Interviewer: This site on the ribosomal silencing factor RsfS from Desulfonatronospira mixes greasy and aromatic side chains with charged and polar ones. How does a binder cover the former without stranding the latter away from water? We start from an 80-residue minibinder.

Target: MTQSRKKSPSPMEQKLHHLAGALHEKKATDLYALDVTVYCSAFEGLILATAQSERHARSLADHLLEVAHGQNWDYLGMEGYQQAGWILLDFNDILVHIFQEEHRSFYNLEGFWNRGLSIALDLPENDHA

Starting binder: SKEQRERLVSKVKDLLDEVKDDIEDPEVVKDIYEKYEFIKEISKDSKNLRLVQSAFIILLFIAAEYAPRVLDKMPAVINN

In silico complex, binder last:
């Protein structure tokens, strides 16, 4: 049951929108945001993004680190930066997965829209194709 | 911890085995298990349980598209 007692996004949702927006500004594609609180107690949100190359993936990760630093958000670690095929960043309540395009088959999560698990990203153009 | 990661890997496998007959397309079943093996292999080198959990959440959401009862069991599997 949804109650519209508040229209303001939660602090987690605000942080998630900011991170996803930063990825979008830097040309990440196939951006997805998921609220996983019903299923997981260790963190609250996931962001999935696609990069076009190893350099692009590292650039996205670097940018997110700058954003998190500027916002004074917790940053708990990163894996996969060197190889850049799959970079994972831990911002405590939100985890970000950056995949290179050639791993796109692993990233096909369009079923999440059918289940209402996606958090709407109010960004210019969300490329679902 | 290593023990938590191994338990998570085992519980995800058990759930997939339980629901695989709900999935009509054998190519979908094959794809899901290939992704499971990929995440399992990554989990051997990762010390970060949270990252492994997040990868399995993605996998189980994919499975849930074809076998919705996965969703009911996810919290017990993921939170172990």
């Amino acid at each position: 049951m949804t109650q519209s007692r508040k229209k303001s996004p939660s602090p987690m949702e605000q942080k998630l929108h900011h991170l996803a927006g930063a990825l979008h500004e830097k040309k990440a594609t196939d951006l997805y945001a998921l609220d996983v609180t019903v299923y997981c107690s260790a963190f609250e949100g996931l962001i999935l993004a696609t990069a076009q190359s190893e350099r692009h993936a590292r650039s996205l990760a670097d940018h997110l680190l700058e954003v998190a630093h500027g916002q004074n958000w917790d940053y708990l670690g990163m894996e996969g930066y060197q190889q850049a095929g799959w970079i994972l960043l831990d911002f405590n309540d939100i985890l970000v997965h950056i995949f290179q395009e050639e791993h796109r088959s692993f990233y096909n999560l369009e079923g999440f829209w059918n289940r209402g698990l996606s958090i709407a990203l109010d960004l210019p153009e969300n490329d679902h194709a | 911890s290593k023990e938590q990661r191994e338990r998570l890997v085992s519980k995800v496998k058990d759930l997939l085995d339980e629901v695989k007959d709900d999935i009509e397309d054998p190519e979908v079943v094959k794809d899901i298990y290939e992704k499971y093996e990929f995440i399992k292999e990554i989990s051997k080198d990762s010390k970060n349980l949270r990252l492994v959990q997040s990868a399995f959440i993605i996998l189980l959401f994919i499975a849930a598209e074809y076998a919705p009862r996965v969703l009911d069991k996810m919290p017990a599997v993921i939170n172990n």

Designer: We can compare each variant with the working design, the best so far, and keep only swaps that improve it. All structures and binding changes here are computed, not measured in a lab.

Interviewer: Binder F38 rests on target W86, and binder I57 on target C40 and F43. Does F38→G/I57→R bring stronger binding than the start?

Designer: No, predicted binding weakens. G38 has no steady contact. R57 forms a salt bridge with target E44 but leaves target F43, as do binder R50 and Q53. Uncovering either aromatic ring could explain the loss.

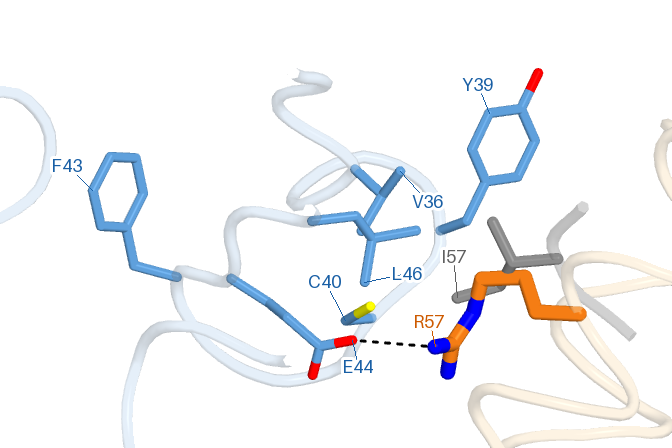
I57→R near target C40, F43 and E44, with the old side chain gray, the new orange and target residues blue. Dashes in these pictures mark polar contacts in a single prediction; only those that persist from model to model count as bonds in the text.

Interviewer: Binder S54 hydrogen-bonds to target H97 and touches F43 and L46, while binder F61 meets target L34, V36, Y39, F112 and L117. Does S54→L/F61→Y raise, lower or preserve binding?

Designer: It lowers predicted binding sharply. L54 loses the hydrogen bond, and Y61 leaves target L34, V36 and Y39. Either swap could be responsible.

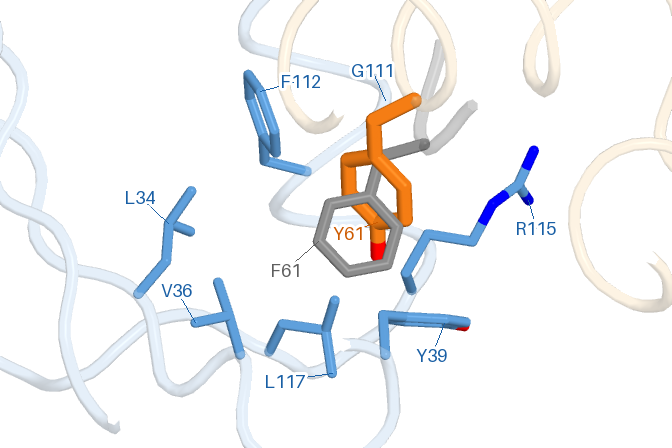
F61→Y among target V36, Y39, F112 and L117.

Interviewer: Binder E65 touches target G111. What does E65→Q do to affinity?

Designer: It leaves predicted affinity alone. The neutral amide hydrogen-bonds to the backbone of target N108, perhaps trading one modest contact for another.

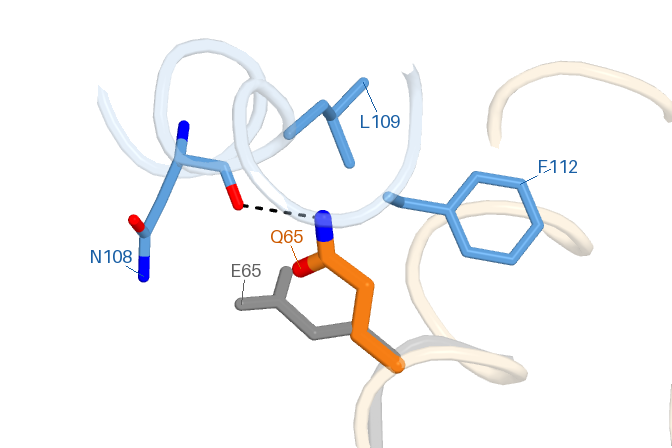
E65→Q near target N108, L109 and F112, with the old binder laid onto the new pose.

Interviewer: What would you expect from S54→Y, replacing the serine that bonds to target H97?

Designer: Probably much weaker binding. Tyrosine still bonds to H97 and reaches several target leucines, but both it and binder Q53 lose target F43. The ring may be too bulky to let the helix sit as before.

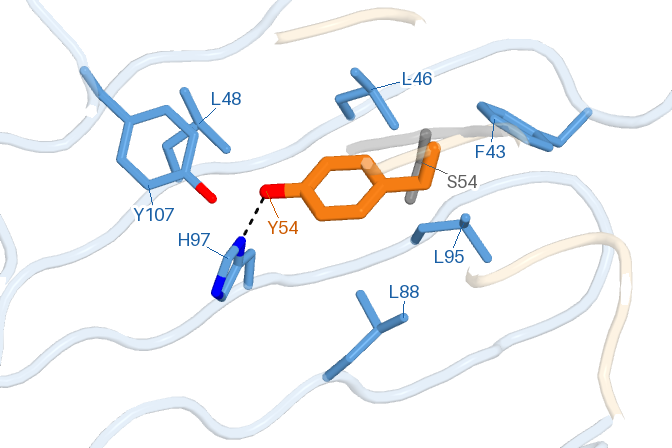
S54→Y among target F43, L88, L95 and H97.

Interviewer: Binder L49, in the third helix, has no steady target contact. Does L49→F make a weaker binder?

Designer: A stronger one, in fact, by prediction, so F49 joins the working design. It has no steady contact either, though the backbone of binder K47 gains a hydrogen bond to target E79. The effect may be indirect, through the neighbouring loop.

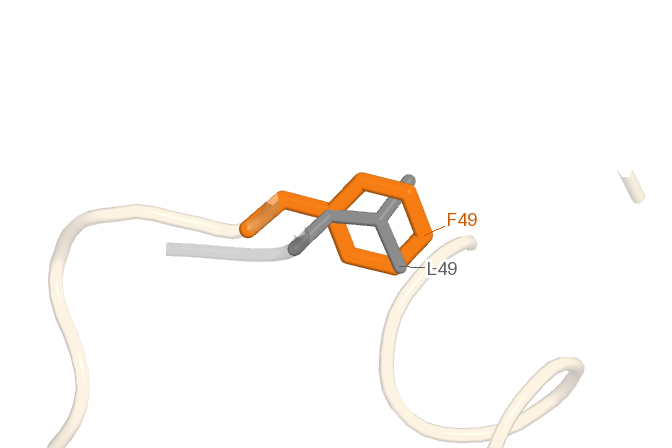
L49→F, with no target residue close enough to draw.

Interviewer: Given that backbone bond to target E79, does K47→Y favour binding or disfavour it?

Designer: Neither, the prediction suggests. The bond persists, plausibly because it doesn't need a particular side chain.

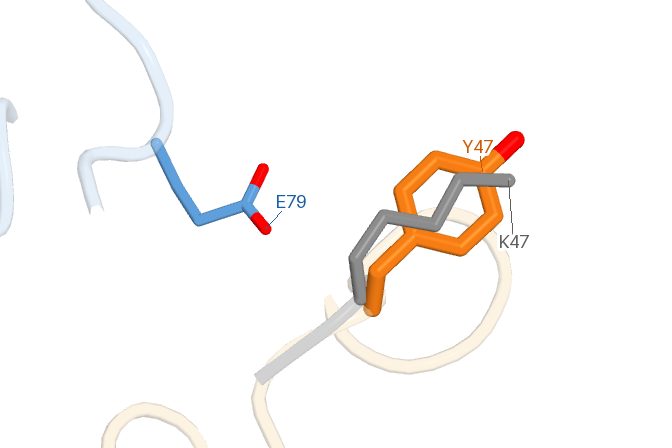
K47→Y beside target E79.

Interviewer: Binder L51 touches target E79, L88, L89, D90 and L95, and binder I78 touches target C40. Does L51→Y/I78→A strengthen binding?

Designer: No, modelled binding matches the working design. Y51 hydrogen-bonds to the backbone of target G77 and M78, while A78 only grazes target Y39. Gains and losses may cancel.

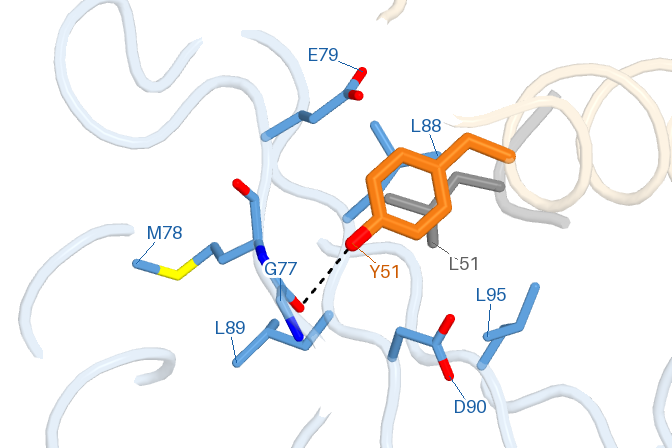
L51→Y near target G77, M78, E79 and L88.

Interviewer: Binder S54 now lies against target F43 and L95, still bonded to H97. Does S54→W raise, lower or preserve binding?

Designer: It greatly lowers predicted binding. Tryptophan touches F43 and L95 but loses the bond, and binder N48, A55 and I58 lose contacts too. That suggests the large ring disturbs the surrounding fit.

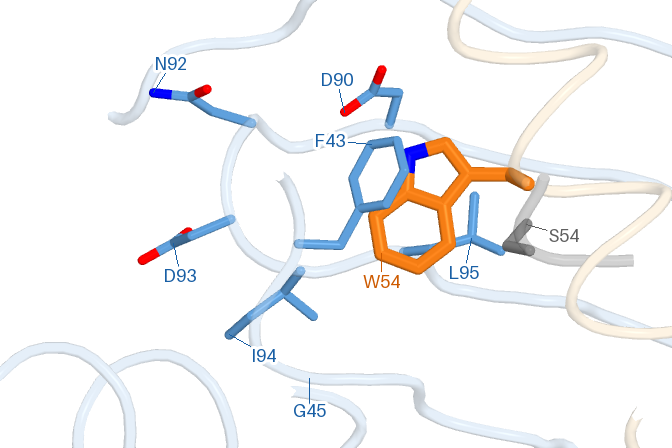
S54→W near target F43, D90 and L95.

Interviewer: Binder R50 forms a salt bridge with target D90, bonds to the backbone of A42 and N92, and touches F43. Binder E65 only brushes the target. What does R50→M/E65→H do to affinity?

Designer: It reduces computed affinity. M50 touches target A42 and F43 without those polar links, H65 meets target G111, and binder Q53 loses target F43. The cost can't be assigned to one swap.

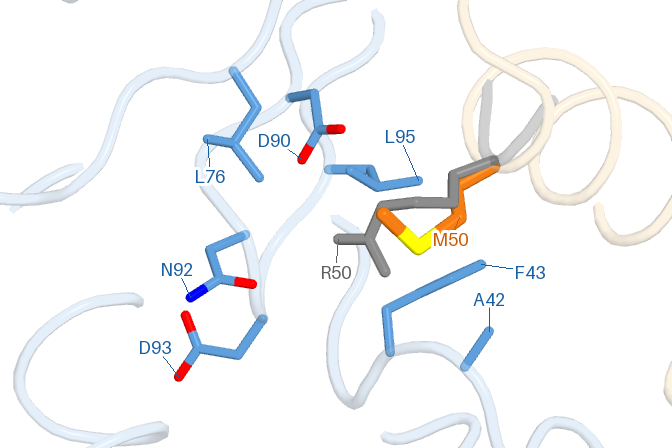
R50→M near target A42, F43, D90 and N92.

Interviewer: Binder E65 skims target N108, G111 and R115. What would you expect from reversing its charge with E65→R?

Designer: Probably no change in predicted binding. R65 rests on target G111, and binder K35 and F38 gain contacts. Charge seems to matter little here.

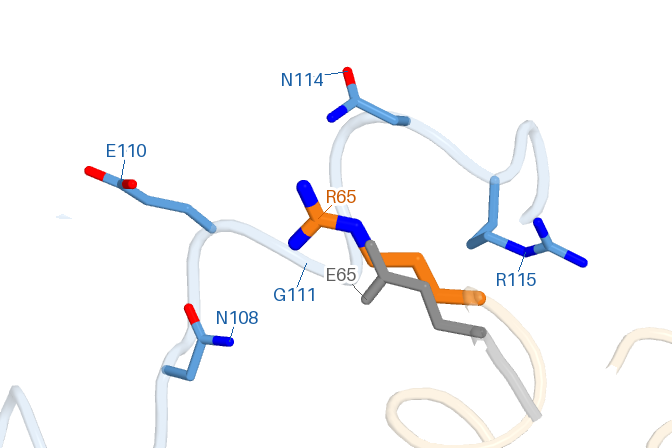
E65→R near target N108, G111 and R115.

Interviewer: Does S54→I, again replacing the partner of target H97, make a weaker binder?

Designer: Yes, far weaker in the prediction. Isoleucine touches target F43, L46, L88 and L95, but its side chain cannot hydrogen-bond. Since tyrosine keeps the bond and also fares badly, size is the likelier common problem.

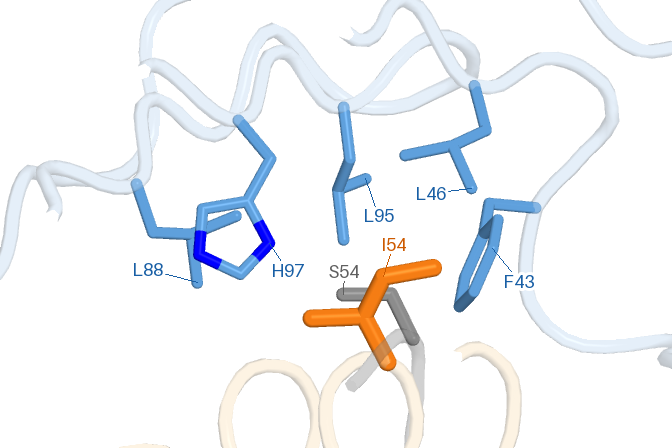
S54→I among target F43, L46, L95 and H97.

Interviewer: Binder R50 pairs with the acidic target D90. Does R50→E favour binding or disfavour it?

Designer: Neither, as modelled. E50 keeps target F43, loses the polar links and puts a like charge near D90. The contacts don't explain this tolerance, but the salt bridge appears dispensable.

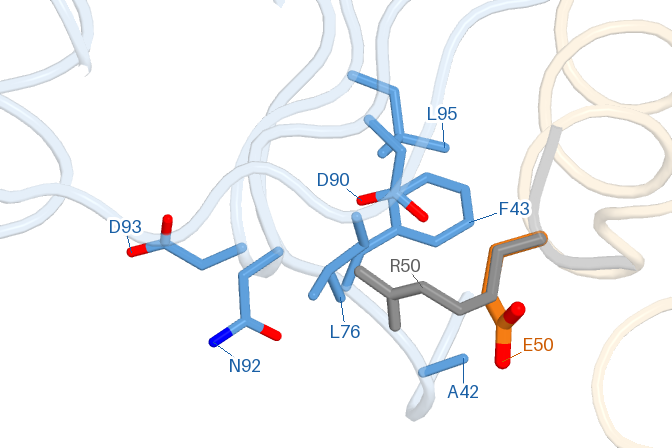
R50→E near target F43, D90 and N92.

Interviewer: Binder Q53 leans on target F43, and binder I78 on target C40. Does Q53→V/I78→N bring stronger binding?

Designer: No, predicted binding weakens. V53 keeps F43 and N78 bonds to the backbone of target Y39, but binder N79 loses its hydrogen bonds to target S41. The fourth helix may be less well anchored, though neither swap is isolated.

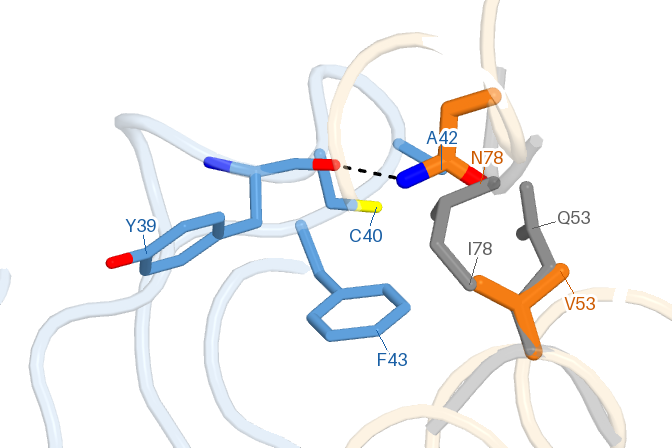
Q53→V/I78→N near target Y39, C40 and F43.

Interviewer: Binder I42 touches target W86, and binder F61 covers target V36, Y39, F112 and L117. Does I42→A/F61→A raise, lower or preserve binding?

Designer: It preserves predicted binding. Binder A42 has no steady contact, and A61 keeps only target F112. The contacts don't explain why so much hydrophobic surface can go.

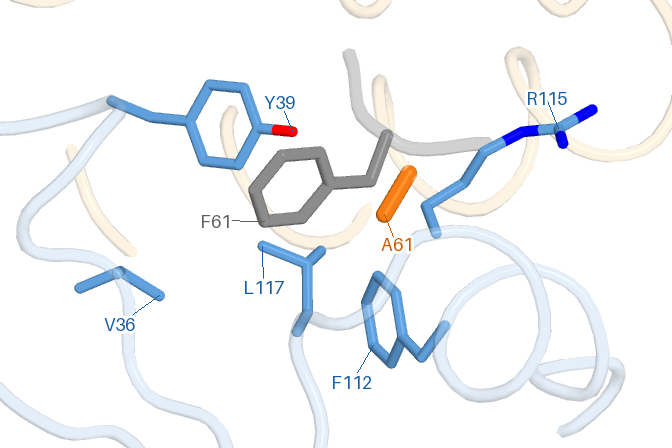
F61→A near target V36, Y39, F112 and L117.

Interviewer: And what does I42→K, at that same contact with target W86, do to affinity?

Designer: It raises predicted affinity, and K42 joins F49 in the working design. Lysine still lies against W86. Its methylenes can cover the ring while its positive charge may attract the ring's electrons, though that is an inference.

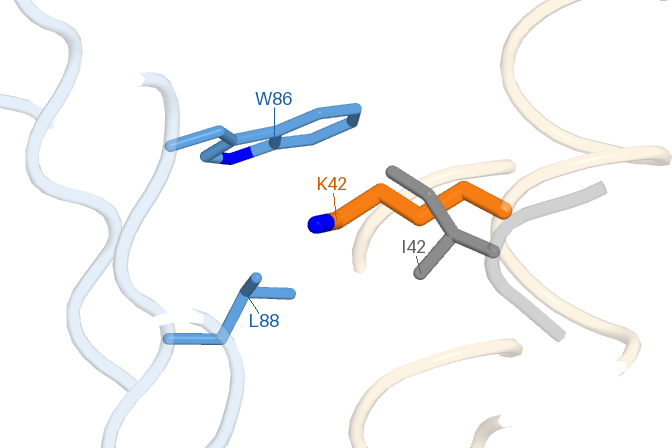
I42→K beside target W86 and L88.

Interviewer: With that lysine on target W86, what would you expect from K42→R?

Designer: Probably nothing, so lysine stays. Arginine keeps the contact and adds a hydrogen bond to the W86 backbone without predicted gain. Either long cation seems to suit.

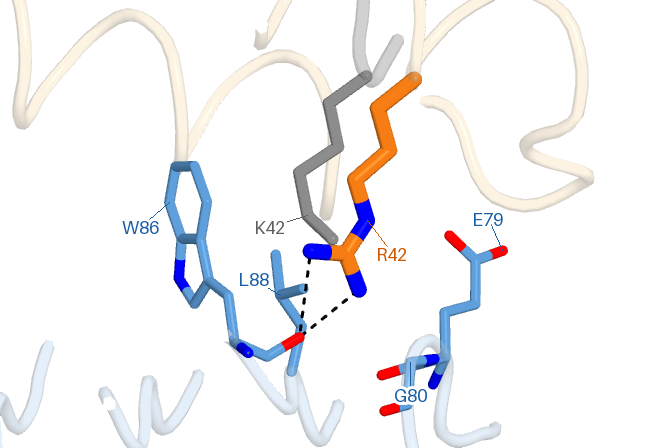
K42→R near target E79, W86 and L88.

Interviewer: Binder F38 now touches target W86 and F106, and binder E65 touches target G111. Does F38→G/E65→Q make a weaker binder?

Designer: Not weaker, just equivalent by prediction. G38 loses its contacts, and Q65 bonds to the backbone of target N108. This hints that I57→R drives the earlier loss with G38, though the backgrounds differ.

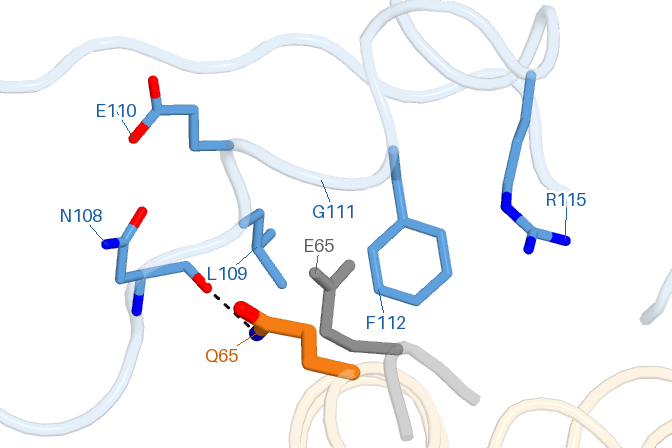
E65→Q near target N108, G111 and F112.

Interviewer: Binder R50 still has its polar links to target A42, N92 and D90. Does R50→S favour binding or disfavour it?

Designer: Neither, it seems from the prediction. Serine keeps only target F43, again suggesting that arginine's network adds little net benefit.

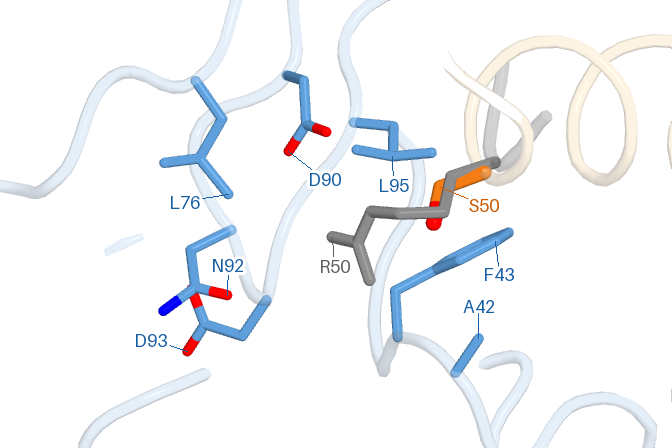
R50→S near target A42, F43, D90 and N92.

Interviewer: Binder A55 touches target W86, and binder E65 target G111. Does A55→T/E65→Q bring stronger binding than the working design?

Designer: Yes, stronger binding is predicted, and both swaps are kept. T55 stays on W86, while Q65 hydrogen-bonds to the backbone of target G111 and F112. E65→Q alone is neutral in the starting design, so the gain may come from threonine or from the combination.

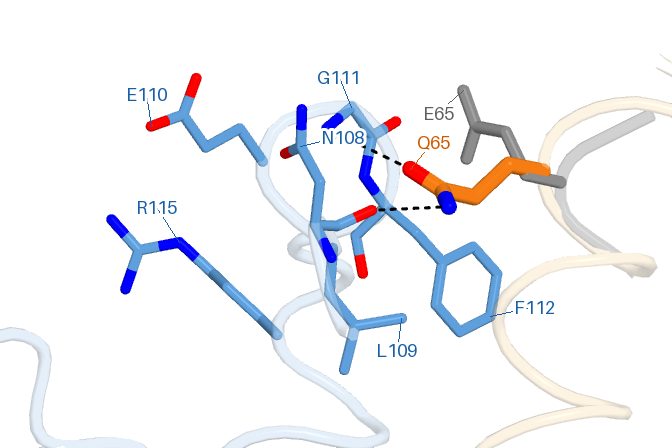
E65→Q beside target G111, F112 and R115.

Interviewer: Which design comes out best overall?

Designer: The one carrying I42→K/L49→F/A55→T/E65→Q. It is predicted to bind far better than the start, and its interface is modelled with confidence.

Final binder: SKEQRERLVSKVKDLLDEVKDDIEDPEVVKDIYEKYEFIKEKSKDSKNFRLVQSTFIILLFIAAQYAPRVLDKMPAVINN

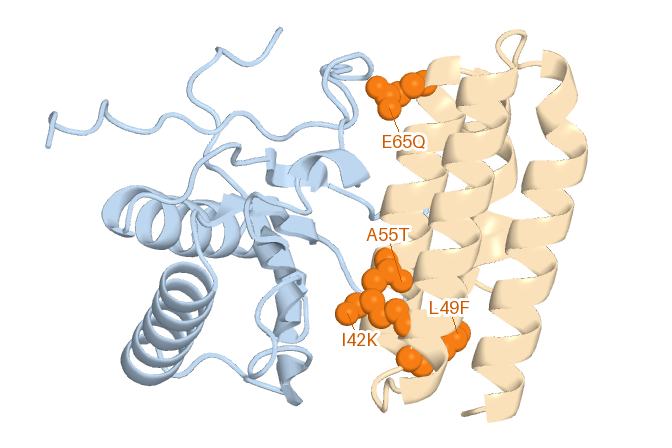
The final complex, with the target pale blue, the binder pale orange and side chains that differ from the start as orange spheres.

Interviewer: So what does this target want from a binder?

Designer: The predictions favour a small residue at binder position 54, where serine sits against target F43 and bonds to H97. Around it, the third helix supplies hydrophobic contacts through L51, I57, I58 and F61, although alanine at 61 is tolerated in one paired swap. Near target W86, they favour a long cation at binder position 42. They also favour phenylalanine at 49, off the contact surface, and threonine at 55 together with glutamine at 65. Binder positions 47 and 50 look permissive.

Above all, the predictions argue against bulk at 54, even when it adds contacts. More tentatively, since the evidence comes from paired swaps, they argue against arginine at 57 and against changes that pull binder N79 away from target S41.